Substitutions in a minibinder against a Paenibacillus fibronectin type III domain-containing protein

A tyrosine on a loop is the landmark of the site examined here, on a fibronectin type III domain-containing protein from Paenibacillus. The starting design, a helical minibinder of 63 residues, lay against this loop and a patch of strands. All structures and outcomes described here, whether gains, losses or no change, are computational predictions rather than measurements.

Target sequence: MIAQAGAERTQSGDIYAPIWNAGNLTATDVNKTGMTLTWTAATDNIGVTGYNIYKAADGTYTEIASLGNVTTYKVTGLSKDTGYTFVIRAVDAAGNWSADGPGATVKTDHDNRDNNPGKEKRE

Starting binder sequence: SDVRREFVEEFERLGGRRFFAEQAARDPRLFRNFLVSIAERPKYPPEYRRLARRALRRLERLQ

Structure prediction before any mutation:
Amino acid sequence: MIAQAGAERTQSGDIYAPIWNAGNLTATDVNKTGMTLTWTAATDNIGVTGYNIYKAADGTYTEIASLGNVTTYKVTGLSKDTGYTFVIRAVDAAGNWSADGPGATVKTDHDNRDNNPGKEKRE
Amino acid sequence: SDVRREFVEEFERLGGRRFFAEQAARDPRLFRNFLVSIAERPKYPPEYRRLARRALRRLERLQ
Repeated sequence: MIAQAGAERTQSGDIYAPIWNAGNLTATDVNKTGMTLTWTAATDNIGVTGYNIYKAADGTYTEIASLGNVTTYKVTGLSKDTGYTFVIRAVDAAGNWSADGPGATVKTDHDNRDNNPGKEKRE
Repeated sequence: SDVRREFVEEFERLGGRRFFAEQAARDPRLFRNFLVSIAERPKYPPEYRRLARRALRRLERLQ
């Protein structure tokens, strides 16, 4: 009789984690200390609720962001002229994390932007 | 315990991300779901799917 409200919790019978068929991770606005990452949304039978971003180095993963259901993130605080590998994971409301995720390796810019002009004069 | 450890080691040898498998292996319910999610989805390489199915069968025998 009184179990009505307490018994009707979110269903969590879902057993399938989010998955990418053809996931992609791209970087734009790359500068000396950061970049903007954008990735393909994962799919899930009950819906994706969030994404984590990891930096990967020599088999070690460092979480740099824990996000909601968004597909872009501005990374800051990186070292110049340095290669970084990023990997994304997705999670659903039942707590299932994807077994893999899109990744990319991107190198930050040099100190000196004059050695790498963004635009050449066209004639 | 042995099932989880062996799965994580083999998953990494096959090119899987060890950290992701280790995170899943800490919770028995999530570990089973991790295995099912690989075993039943054709996009994963056959060797990953076979590994996951073997681990699932071993978990069932340990109940």

The binder's third helix and the loop after it followed the target loop from I15 to W20, which includes the landmark Y16, and also met the target's N96 and A99. Its second helix faced the target's strand residues Y54, Y61, V87 and R89. Each trial made substitutions in the running best, initially the starting design, and was compared with it.

The first trial, S37->A/R41->T, was expected to reduce affinity greatly. The binder's S37 had hydrogen-bonded to the backbone of target I15 and A17, while its R41 bonded to the A17 backbone and lay against Y16 and I19. The variant could not be placed reliably on the target. Alanine lacks a hydroxyl and threonine lacks arginine's reach, so either could have loosened the hold on this loop.

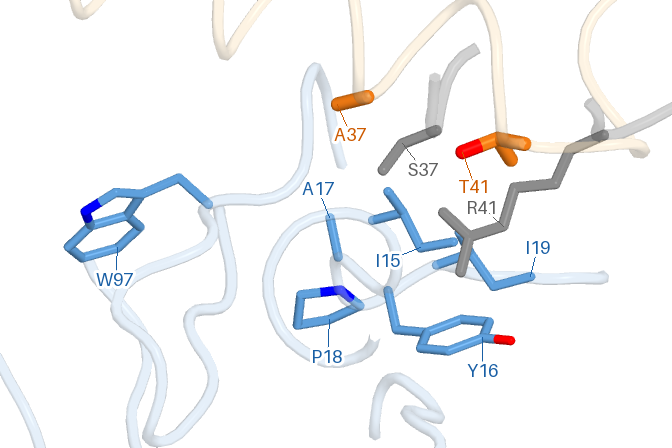
S37->A/R41->T near target I15, Y16, A17 and I19, with old side chains in gray, new ones in orange and target residues in blue. In every panel, a dashed line is a polar contact in that particular model; the description keeps to bonds found in a majority of the models.

With N33->T, computed binding went down sharply. On the binder's third helix, N33 had touched target I15 and hydrogen-bonded to N96. Threonine still touched N96 but made neither of those interactions, and the binder's S37 lost its bond to the I15 backbone. A short, branched side chain apparently could not span the two target loops as the amide had.

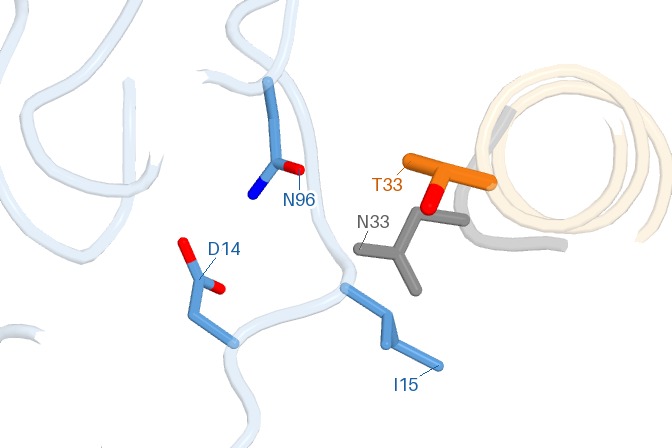
N33->T beside target D14, I15 and N96.

E40->D ranked better. On the same helix, aspartate kept both the hydrogen bond and the packing that glutamate had made with target Y16, while the binder's K43 lost its packing against target W20. The contacts offered no clear reason for the gain, though a shorter acid has less flexibility to give up on binding. D40 entered the running best.

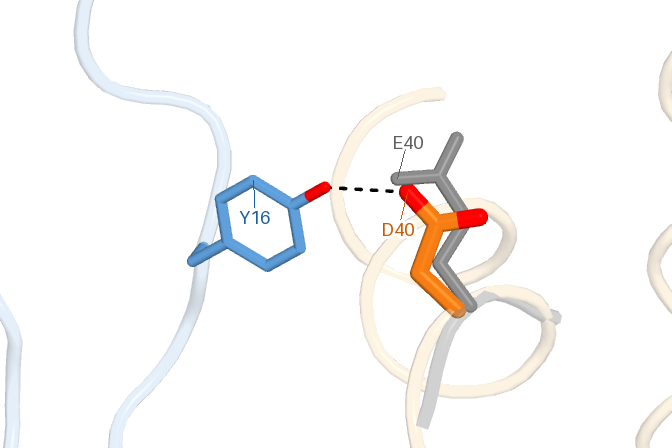
E40->D next to target Y16.

S37->R/Y44->N was predicted to be strongly deleterious. No dependable model of the complex emerged. Arginine probably needed more room than the binder's serine had occupied against the target backbone, and asparagine removed the ring that had rested on target I19 and A99 from the loop after the third helix.

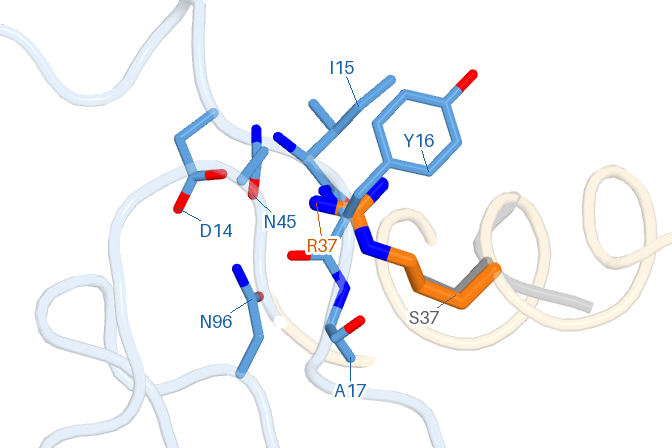
S37->R overlaid on the earlier design's pose, near target I15, Y16 and A17.

R29->Y/D40->V ranked far worse. The binder's R29, early in the third helix, had bonded to the backbone of target A94; tyrosine bonded to that of G13 instead. Valine stayed against target Y16 but could not accept a hydrogen bond. Either change could have been responsible.

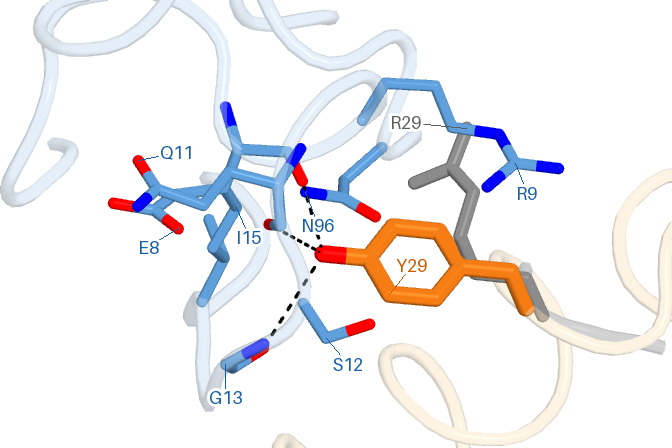
R29->Y near target Q11, S12, G13 and I15.

F20->Y/Q23->E, both in the second helix, was computed to be unfavorable. The binder's F20 had nestled among target Y54, Y61, V87, R89 and D100, with a backbone hydrogen bond to R89. Tyrosine gave up that bond and the first three contacts, bonding instead to the backbone of I88 and G101. Glutamate replaced glutamine's hydrogen bond to R89 with a salt bridge, and the binder's R17 left target Y61. The new polar interactions apparently did not repay the lost ones.

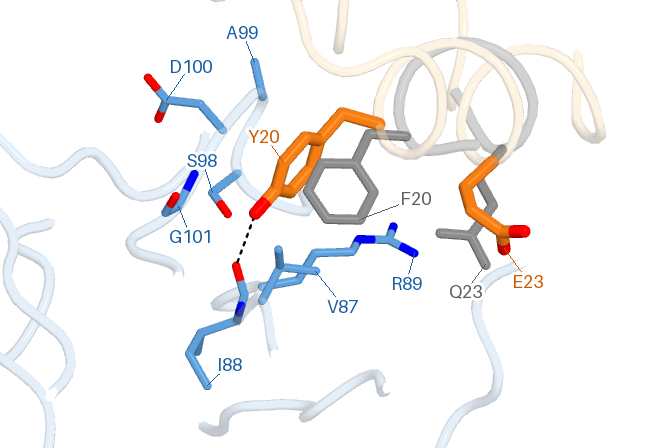
F20->Y/Q23->E near target V87, I88, R89, D100 and G101.

F20->W was expected to weaken affinity substantially. The binder's new tryptophan touched target Y61, V87, R89 and A99, but lost Y54, D100 and the backbone bond to R89. Since this was the only substitution, it suggested that the larger ring could not settle where phenylalanine had.

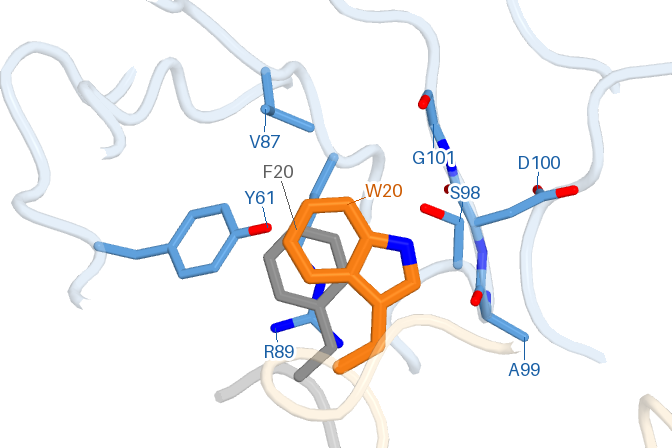
F20->W among target Y61, V87, R89 and A99.

For L30->A/I38->W, computed binding fell steeply. Both positions lay in the binder's third helix, where L30 had touched target G95 and N96, and I38 had touched A99. The variant's placement was uncertain. Tryptophan may have crowded the surface around A99, but its effect could not be separated from that of trimming the leucine.

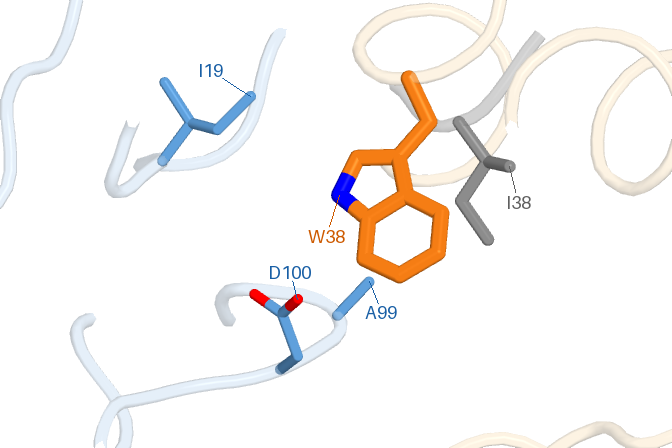
I38->W superimposed on the earlier design's pose, near target I19, A99 and D100.

S37->M/Y44->E ranked much worse. Again the modelling settled on no trustworthy arrangement. Methionine offered bulk without the hydroxyl that had bonded to the target's loop backbone, and glutamate put a charge where a ring had covered the nonpolar target residues I19 and A99. Both were plausible liabilities.

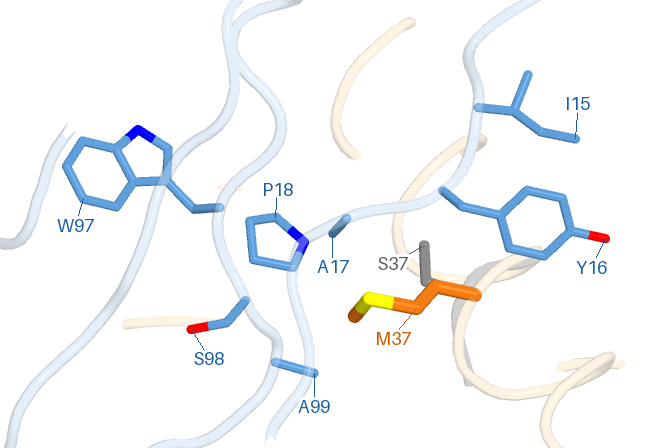
S37->M laid over the earlier design's pose, near target I15, Y16, A17 and A99.

D40->F was computed to be highly unfavorable. Phenylalanine did not stack on target Y16; it touched Q11 instead, abandoning both the hydrogen bond and the packing of aspartate. The binder's F20 also lost its backbone bond to R89, and its Y44 left A99. Y16 seemed better served by an acidic partner for its hydroxyl than by another ring.

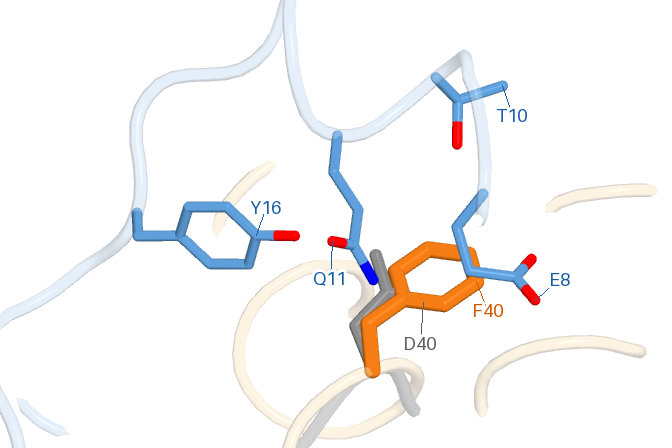
D40->F near target Q11 and Y16.

R17->I/P42->S was predicted to be beneficial. In the loop before the binder's second helix, isoleucine kept arginine's packing against target Y61 and V87 but dropped its hydrogen bond to Y61. A nonpolar side chain may suit that ring and valine well. However, position 42, which had no persistent target contact before or after, could have contributed by altering its own loop. Both substitutions were carried forward.

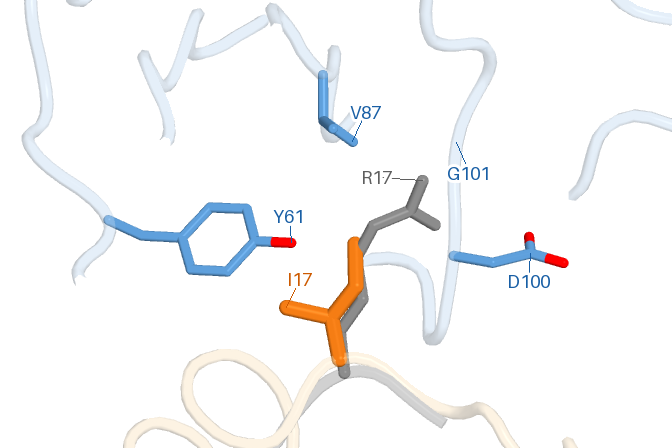
R17->I beside target Y61 and V87.

R29->T/R41->L was expected to lower affinity markedly. The binder's R29 by now only grazed target A94, and threonine made no lasting contact. Leucine at 41 retained target I19 but lost Y16 and the bond to the A17 backbone, while the binder's K43 came away from I19. The loss of so much contact along this loop made position 41 the likelier cause.

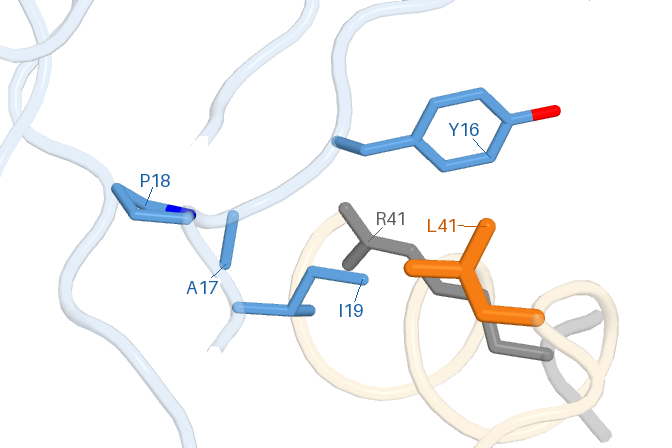
R41->L near target Y16, A17 and I19.

F20->I/N33->Q ranked far below the running best. The binder shifted on the target. Isoleucine touched target Y54, R89 and W97 but lost V87, D100 and the backbone bond to R89. Glutamine preserved the bond to target N96 without the packing on I15 and N96. The binder's Q23 also lost R89, and its Y44 lost I19. Keeping a similar chemistry seemed insufficient when the shapes changed.

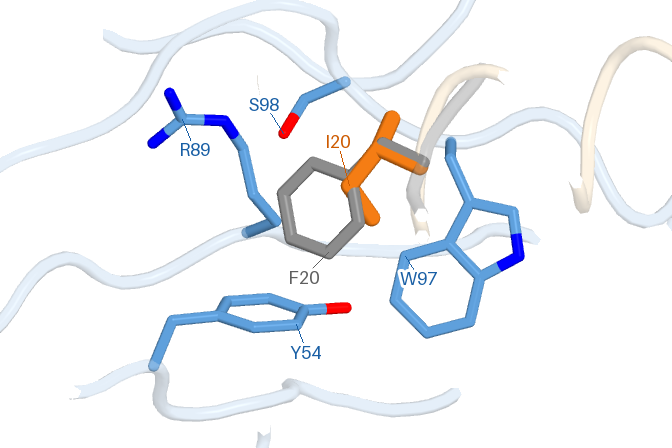
F20->I near target Y54, R89 and W97, with the old binder laid onto the new pose.

I17->L/N33->F sent computed binding far down. The complex could not be modelled with confidence. Leucine was a modest change facing target Y61 and V87, whereas phenylalanine replaced the amide bonded to target N96 with a bulky ring. The latter looked more disruptive, although the two were not separated.

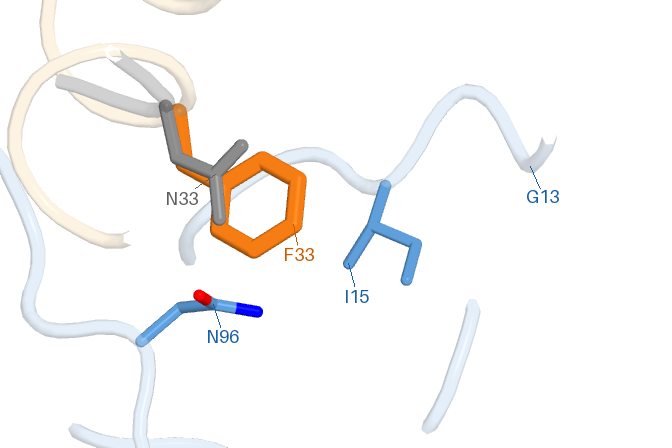
N33->F near target G13, I15 and N96.

Q23->F/R41->P was predicted to be severely deleterious. This variant also lacked a credible docked position. Phenylalanine could not reproduce glutamine's hydrogen bond to target R89. Proline removed the long side chain that had reached target Y16, A17 and I19, and may have distorted the binder's loop as well.

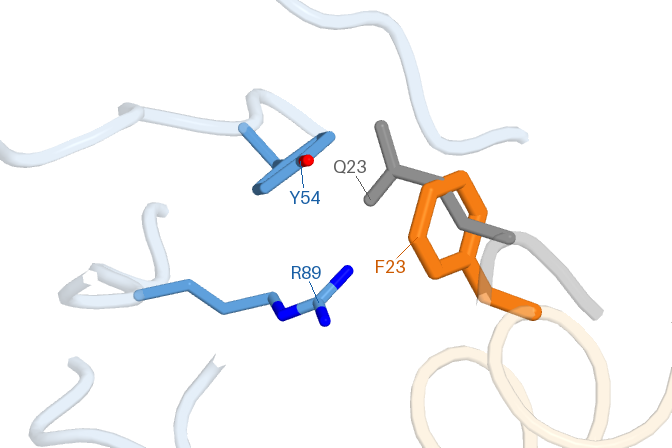
Q23->F beside target Y54 and R89.

R32->H/K43->M ranked worse. The binder's R32, in the third helix, had only brushed target D14, and histidine found no stable partner. In the following loop, K43 had touched target I19, bonded to the W20 backbone and, in this running best, formed a salt bridge with D100. Methionine touched I19 and N21 but made neither polar interaction, a plausible source of the decline. The binder's F20 also lost its backbone bond to R89.

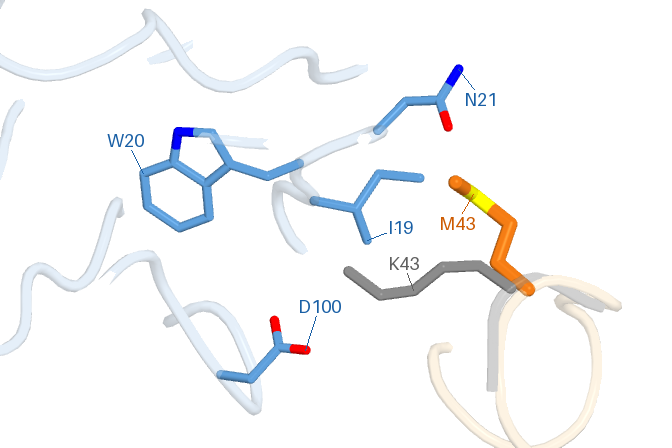
K43->M near target I19, W20, N21 and D100.

P28->E/L30->D was expected to enhance affinity. Neither new acid, early in the binder's third helix, touched the target consistently. The leucine's contact with target G95 disappeared, as did that of binder I17 with V87, so the contacts did not explain the gain. Acidic residues often stabilize the beginning of a helix, which may have helped. The pair joined the running best.

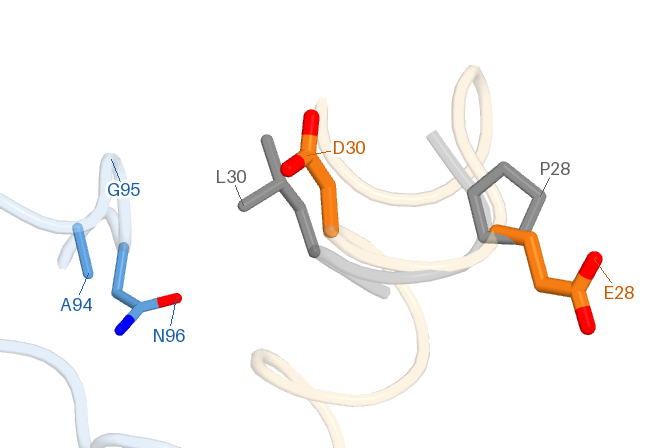
P28->E/L30->D near target A94, G95 and N96.

R29->V/N33->M was computed to be very unfavorable. Valine gave up the binder's marginal contact with target A94. Methionine lay against target D14 and I15 in place of hydrogen-bonding to N96. The binder's I17 regained V87, but its F20 lost the backbone bond to R89. As with threonine at 33, the loss of the amide may have mattered.

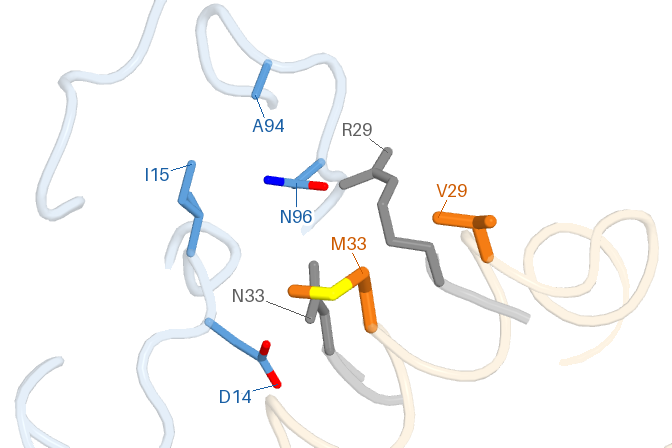
R29->V/N33->M near target D14, I15, A94 and N96.

The best design overall combined R17->I/P28->E/L30->D/E40->D/P42->S. It ranked far better than the starting design, and its interface was predicted with confidence.

Final binder sequence: SDVRREFVEEFERLGGIRFFAEQAARDERDFRNFLVSIADRSKYPPEYRRLARRALRRLERLQ

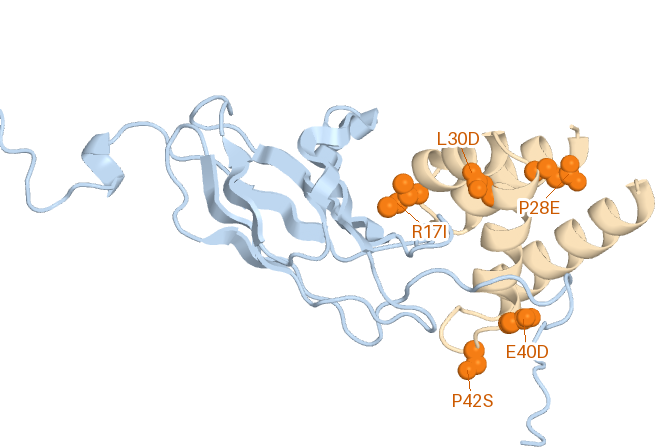
The whole final complex, with the target in pale blue, the binder in pale orange and side chains that differ from the start as orange spheres.

Along the target's Y16 loop, the predictions favored a short acid at binder position 40 to bond with the tyrosine, and asparagine at 33 to pair with nearby N96. Single substitutions supported both. They also favored keeping the binder's S37 and R41 on the A17 backbone, K43 on the W20 backbone, and Y44 against I19, although these were changed only in pairs.

On the strands, the predictions favored phenylalanine at binder position 20, among target Y54, V87, R89 and D100. Isoleucine at 17 suited target Y61, and acids at 28 and 30 were welcome away from direct contact, each as part of a paired change. The binder's F19 covered Y54 and Y61, and its F34 and V36 covered A99 and Y16 respectively, but none was varied; I38 also rested on A99. The predictions argued against a larger ring at 20, nonpolar residues at 40, bulk at 37 or 38, and replacing the polar side chains that bond to the target's loops.